The target is an archaeal DUF1922 domain-containing protein, or possibly one domain of it.

Target sequence: MVEYYVITCPYCGEYLACKVGARTKTCTLCGRRFEVRKARILRKVRDGREASIIIRYLKAKKAGISEQLYGKGGSEHHV

Starting nanobody (VHH), numbered sequentially along the chain rather than by an antibody scheme: QVQLVESGGGSAQPGGSLRLSCAVSGSISRLKGMGWFRQAPGKQRELVARIFPEDGEINYADSVKGRFTISRDNGWNTVYLQSNSLKPEDSAVYYCNVHSVSSSSGEHYFYWGQGTQVTVSS

In silico complex, binder last:
């Protein structure tokens, strides 16, 4: 049974999970509250554990790309 | 170079108050948000309060609504958190956070302070 979405925050691009059917989500990074229908849905997954695994992978991939483009260190940022 | 320095933390009794301040130094391109997160031992970092300059929106965690008030100075050089009716559950390290967007590349940046401890006796 598919139960969660992996989405991106429409304001800052952070990767988030929400339950299928949730109307709103508050971004854990930028703090914006938004309607889920306004967010880009990347994937639907069977449970919250799978969502967490995918999110950790996506964040690690993004951090690796950022390091390659801009070097090590500096501020936390999103592309 | 952007730096954030929190102050105003310390110990309080239940029902007491603390006023946190975050001084922001350096150049911020395009300020998208300022606010406070907190993290208690063994827990995930959570939003406390955030103000968004572009539309004036303010978002509070449900656990602090009616007790905490976020504010800032005119120049957006300092953000404040007035923390009233403190409870033991409010004990955490409080982090100031600033969100900006580069005017040249459109990249998003999040800046974090080192944190200030708030301890409310049980």
């Amino acid at each position: 049974m598919v139960e969660y979405y992996v989405i991106t925050c429409p304001y800052c691009g952070e990767y988030l999970a929400c339950k299928v059917g949730a109307r709103t989500k508050t971004c854990t990074l930028c703090g914006r509250r938004f309607e889920v229908r306004k967010a880009r849905i990347l994937r639907k997954v069977r449970d919250g554990r799978e969502a967490s695994i995918i999110i950790r992978y996506l964040k690690a991939k993004k951090a690796g790309i950022s390091e390659q483009l801009y070097g090590k260190g500096g501020s936390e940022h999103h592309v | 170079q952007v730096q954030l320095v929190e102050s105003g933390g310390g110990s309080a009794q239940p029902g007491g108050s603390l006023r946190l301040s975050c001084a922001v130094s350096g150049s911020i391109s395009r300020l998208k948000g300022m606010g406070w997160f907190r993290q208690a031992p063994g827990k995930q970092r959570e939003l406390v309060a955030r103000i968004f300059p572009e539309d004036g929106e303010i978002n509070y965690a449900d656990s602090v609504k009616g007790r905490f008030t976020i504010s800032r100075d005119n120049g957006w050089n300092t953000v404040y958190l007035q923390s009233n009716s403190l409870k033991p559950e409010d004990s955490a390290v409080y982090y100031c956070n600033v969100h900006s967007v580069s005017s040249s590349s459109g990249e998003h940046y999040f800046y974090w302070g080192q944190g200030t401890q708030v301890t409310v006796s049980s």

All structures and effects described here are computed rather than measured, with each predicted complex judged at its binding interface.

The first design makes two swaps in the binder's CDR3, H108→S and F110→Y. The starting nanobody has no reliable placement on the target, so neither old residue has known contacts. The pair ranks lower than the start, which remains the parent sequence. The variant is not placed reliably either, leaving no structural explanation.

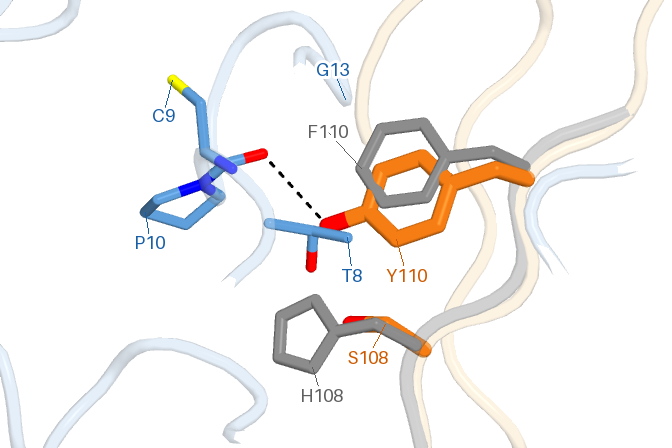
H108→S and F110→Y near target T8, C9, P10 and G13, with the old binder overlaid on the new pose, old side chains in gray, new ones in orange and target residues in blue. Here and below, any dashes link polar atoms that lie close in one sampled model; the description keeps to bonds found in a majority of the models.

The next design turns to CDR2 with F52→M and N59→H, again at positions without assignable contacts. It underperforms in silico, and both swaps are dropped. Its position on the target is still uncertain, and this comparison cannot separate the two changes.

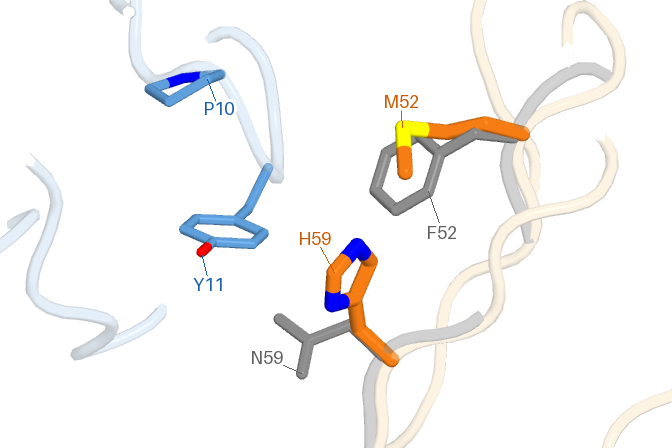
F52→M and N59→H near target P10 and Y11, with the old binder overlaid on the new pose.

N59→H is then made alone, on the same unplaced nanobody. The modelled interaction gets stronger, and this design becomes the parent sequence. A credible pose now appears, with binder H59 lightly touching target T26 and G31. The flat imidazole ring may offer a better surface than the asparagine amide against this strand region. The result also points to F52→M as the liability in the preceding pair.

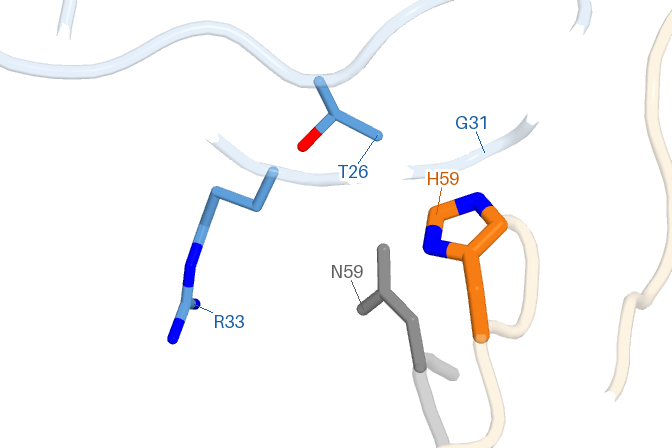
N59→H with target T26, G31 and R33.

In CDR3, H99→W replaces a histidine that only brushes target Y11, C12 and C30. The design ranks far worse and is set aside. With no dependable pose, the cause is unclear, although the loop in its present form may not accommodate the indole.

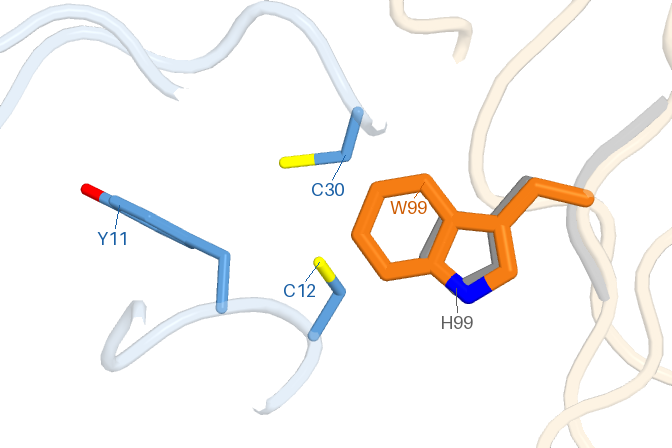
H99→W overlaid on the parent pose, with target Y11, C12 and C30.

S105→Y alters a CDR3 residue that has no consistent contact with the target. The ranking is about the same, so the parent sequence keeps its serine. The tyrosine finds no partner either. Elsewhere, binder H108 gains packing and a backbone hydrogen bond with target H78, and binder F110 a backbone hydrogen bond with target E76, without any net benefit.

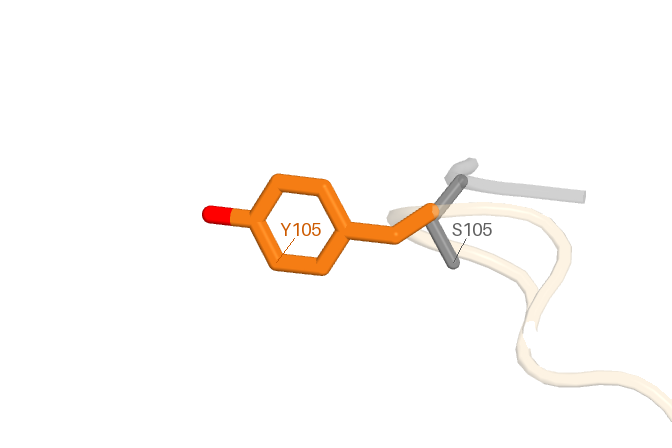
S105→Y, with no target residue close enough to draw.

F52→N removes a CDR2 ring that rests against target C30, G31 and R32. This swap is predicted to diminish binding sharply and is not kept. The nanobody loses its defined placement. A small polar amide probably cannot cover the exposed backbone at the glycine and the arginine side chain as a phenyl ring does, and the earlier result with flexible methionine fits a preference for the ring.

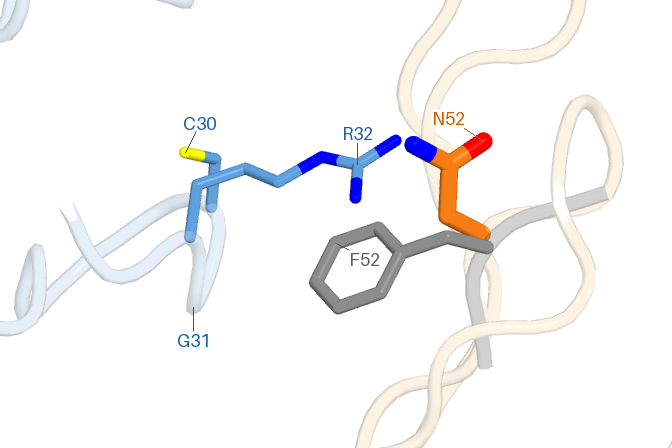
F52→N overlaid on the parent pose, with target C30, G31 and R32.

Nearby, D55→F replaces the CDR2 aspartate that forms a salt bridge with target R32. The modelled interaction gets much weaker, and the aspartate stays. No trustworthy pose remains. Phenylalanine cannot supply a negative charge, so loss of the arginine's partner is the likely cause.

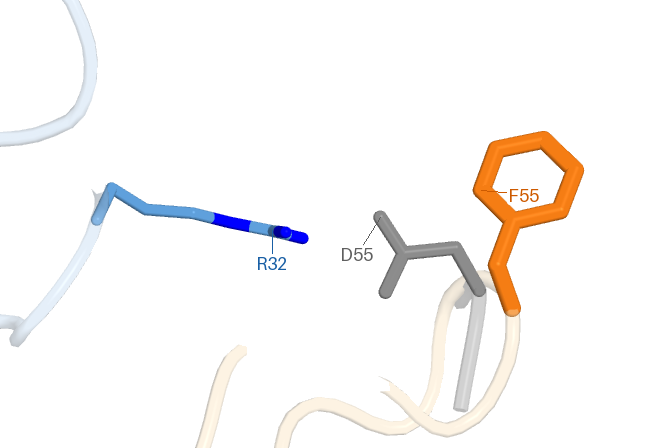
D55→F overlaid on the parent pose, with target R32.

The following design combines S105→Y and Y109→I in CDR3. The serine has no stable contact, while the old tyrosine grazes target E76, H77 and H78. Together the swaps outperform the parent sequence in silico, and both are carried forward. Binder I109 packs against target H78, binder H108 gains a hydrogen bond to the backbone of target Y11, and binder Y105 still has no regular partner. Since S105→Y alone was neutral, the isoleucine probably drives the gain, though it may depend on the pairing. Its compact, β-branched side chain favors an extended backbone, which could suit lying along the target's C-terminal strand.

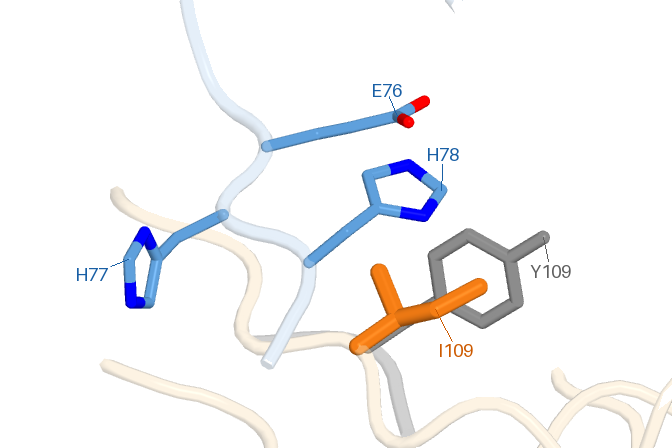
Y109→I with target E76, H77 and H78.

H99→W is made on this new parent sequence, where the histidine again has only glancing contact with target Y11, C12 and C30. The swap is predicted to boost binding and is retained. The tryptophan packs against all of these residues and reaches target R32, its broad indole plausibly filling space that histidine left open. The same swap ranked far worse before positions 105 and 109 changed, so its value appears to depend on the rest of CDR3.

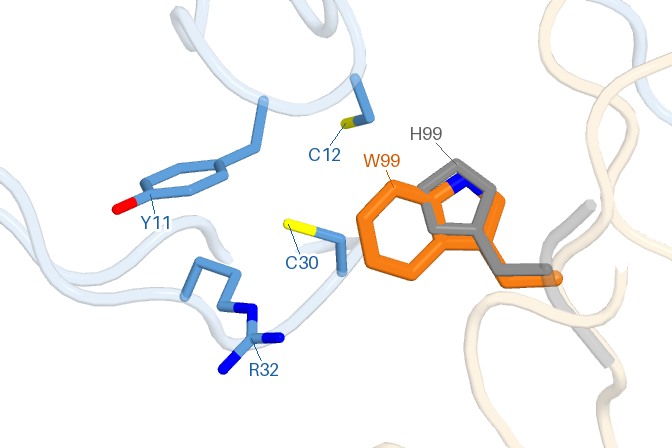
H99→W with target Y11, C12, C30 and R32.

R50→H changes a CDR2 arginine that hydrogen-bonds to the backbone of target L29 and C30 and also lies against C30. The design ranks far lower, leaving the parent sequence as it is. The complex can no longer be modelled with confidence. Histidine probably lacks both the reach and the array of donors with which arginine engages backbone carbonyls.

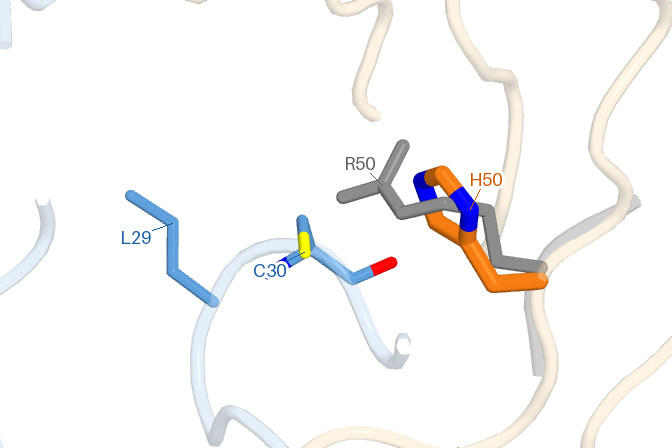
R50→H overlaid on the parent pose, with target L29 and C30.

With S100→A, a CDR3 serine lacking any persistent target contact loses its hydroxyl. Predicted binding is essentially unchanged, and the swap is not adopted. Alanine stays clear of the target too, suggesting that the hydroxyl contributes little.

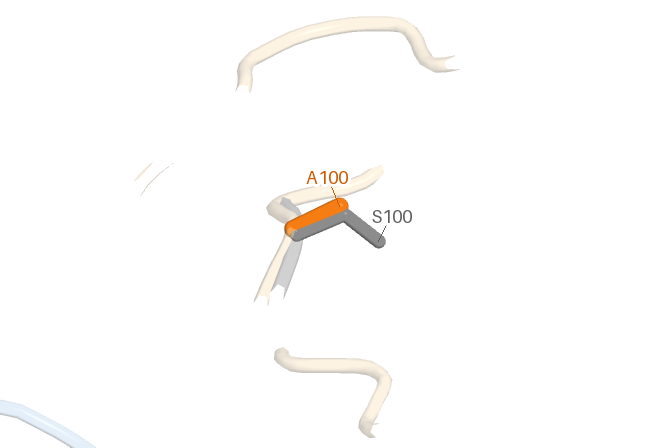
S100→A, with no target residue close enough to draw.

Another CDR3 design pairs W99→H with F110→Y. The tryptophan packs against target Y11, C12, C30 and R32, while the phenylalanine sits among target C12, L29, C30, H77 and V79 and shares a backbone hydrogen bond with H77. This design underperforms by a wide margin in silico and is discarded. Binder H99 only skims target Y11, C12 and C30, binder Y110 retains just its packing on target L29, and binder E107 loses its hydrogen bond to target H78. Giving up the tryptophan probably accounts for some of the loss. The added hydroxyl may also be unwelcome in a largely nonpolar site, but F110→Y is never tested alone.

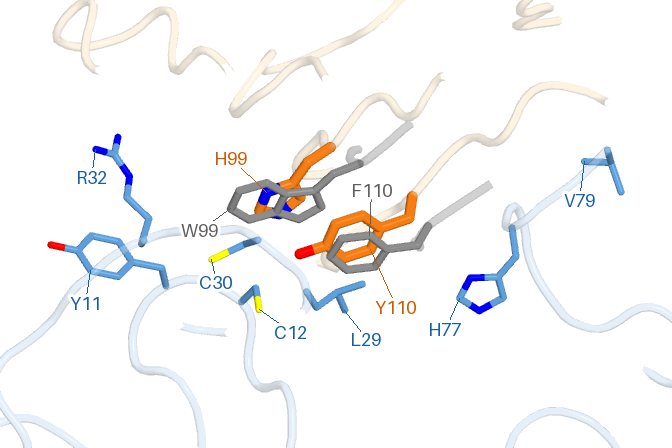
W99→H and F110→Y with target Y11, C12, L29, C30, R32, H77 and V79.

In CDR1, S29→F puts a large aromatic group in place of a serine with no lasting target contact. The design ranks level with the parent sequence, which is retained. The ring makes no lasting contact either, so the added hydrophobic surface apparently has nothing on the target to bury against.

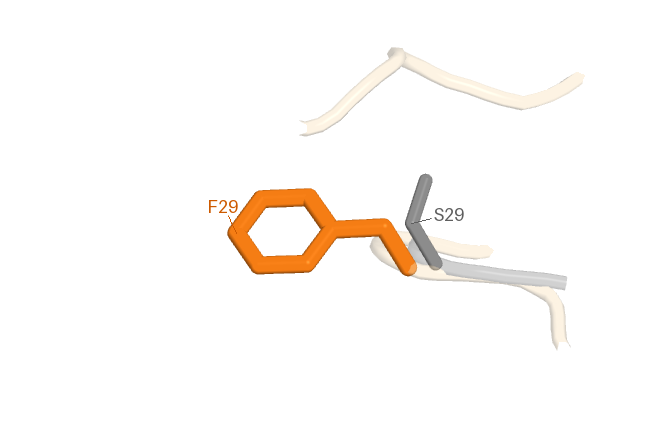
S29→F, with no target residue close enough to draw.

F110→L changes only the CDR3 phenylalanine nestled among target C12, L29, C30, H77 and V79, with its backbone bonded to H77. Predicted binding diminishes greatly, and the swap is rejected. The pose becomes unreliable. Leucine is nonpolar too, so hydrophobicity alone seems insufficient: the size and flat shape of the phenyl ring may be needed to span the cysteine-bearing loops and the C-terminal strand.

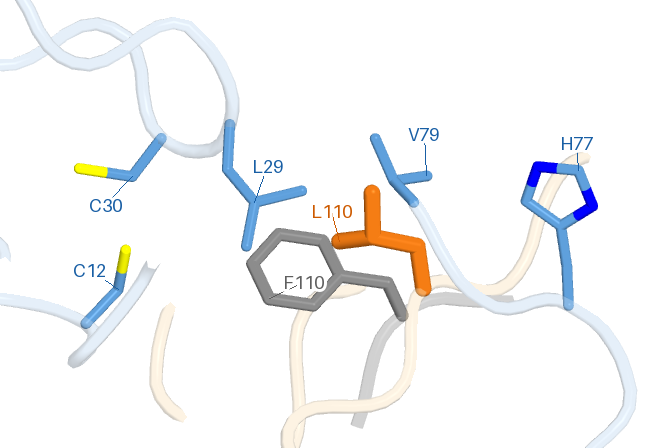
F110→L with target C12, L29, C30, H77 and V79.

R50→T and H59→Y come together in CDR2, where the arginine bonds to the backbone of target L29 and C30 and the histidine now packs against target G31. The pair ranks much worse, and neither swap is kept. There is no firm placement to inspect. Threonine is too short to reproduce the arginine's bonds, which could explain the loss given the result with R50→H, so the tyrosine's own effect is unknown.

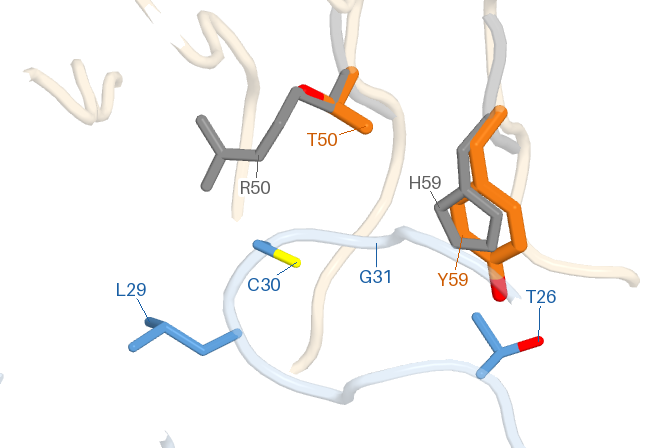
R50→T and H59→Y overlaid on the parent pose, with target T26, L29, C30 and G31.

E107→G removes a CDR3 side chain that both hydrogen-bonds to and packs against target Y70 and H78. The modelled interaction is about as strong as before, and the parent sequence stands. Glycine keeps none of those contacts. They may be worth little because polar groups at an exposed edge can bond to water instead, although the contacts alone do not explain the tolerance.

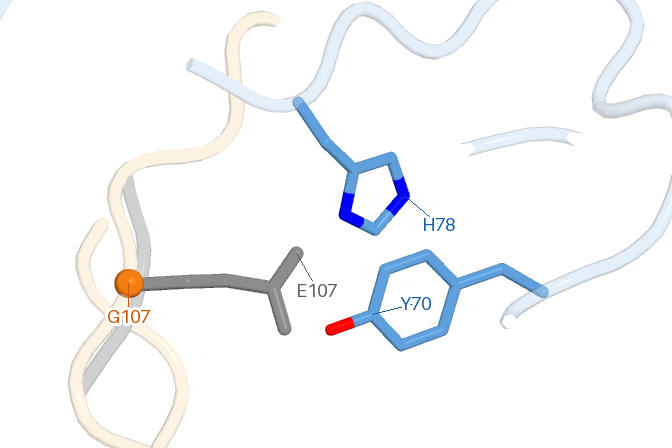
E107→G with target Y70 and H78.

P53→V replaces a CDR2 proline that does not consistently touch the target. The ranking hardly moves, so the proline stays. Valine has no steady contact either, and new packing between binder framework residue W112 and target L29 brings no evident advantage. The loop apparently does not rely on proline's rigidity here.

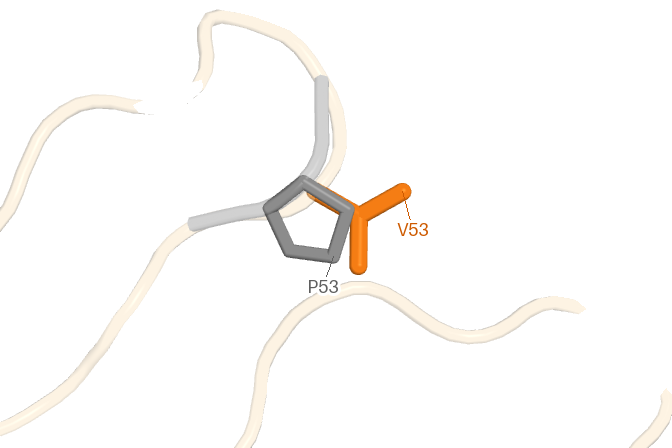
P53→V, with no target residue close enough to draw.

H59→Q exchanges the CDR2 ring lying against target G31 for a flexible amide. The modelled interaction becomes far weaker, and the histidine is kept. A well-defined pose is lost, just as none was found with asparagine in the starting nanobody. Both amides can form hydrogen bonds, which suggests that histidine's advantage lies in the way its ring fits against the glycine.

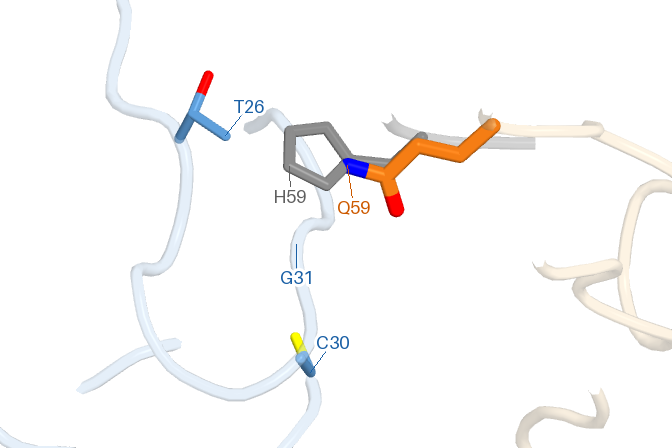
H59→Q with target T26, C30 and G31.

The best design overall carries N59→H, H99→W, S105→Y and Y109→I. It ranks far higher than the starting nanobody and has a confidently predicted interface.

Final sequence: QVQLVESGGGSAQPGGSLRLSCAVSGSISRLKGMGWFRQAPGKQRELVARIFPEDGEIHYADSVKGRFTISRDNGWNTVYLQSNSLKPEDSAVYYCNVWSVSSSYGEHIFYWGQGTQVTVSS

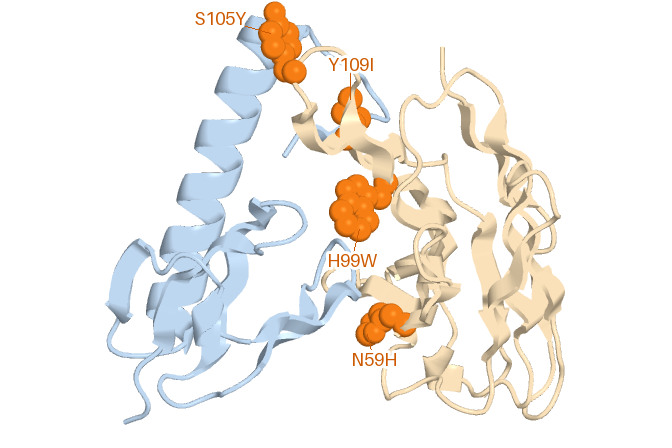
The whole final complex, with the target in pale blue, the binder in pale orange and side chains that differ from the start as orange spheres.

The predictions favor a binder that grips the target's L29 to R32 stretch with CDR2. This calls for a long hydrogen-bond donor at binder position 50, as arginine provides, a phenyl ring at 52, a negative charge at 55 facing target R32, and histidine at 59 against target G31. Binder framework residue F37 adds packing on target L29, though it is not varied.

In CDR3, the predictions favor phenylalanine at 110 between the target's cysteine-bearing loops and its C-terminal strand, and a compact branched residue such as isoleucine at 109. Tryptophan at 99 covers target Y11, C12, C30 and R32, but helps only once Y105 and I109 are in place. Binder H108, F110 and W112 make backbone hydrogen bonds with target V79, H77 and S75 respectively, so an extended conformation here seems worth preserving.

The changes to avoid, by these predictions, are shortening R50, giving up the rings at 52, 59 or 110, and removing the charge at 55. Binder positions 29, 53, 100, 105 and 107 each tolerate the single swap tried there, but none of those swaps is predicted to strengthen binding on its own.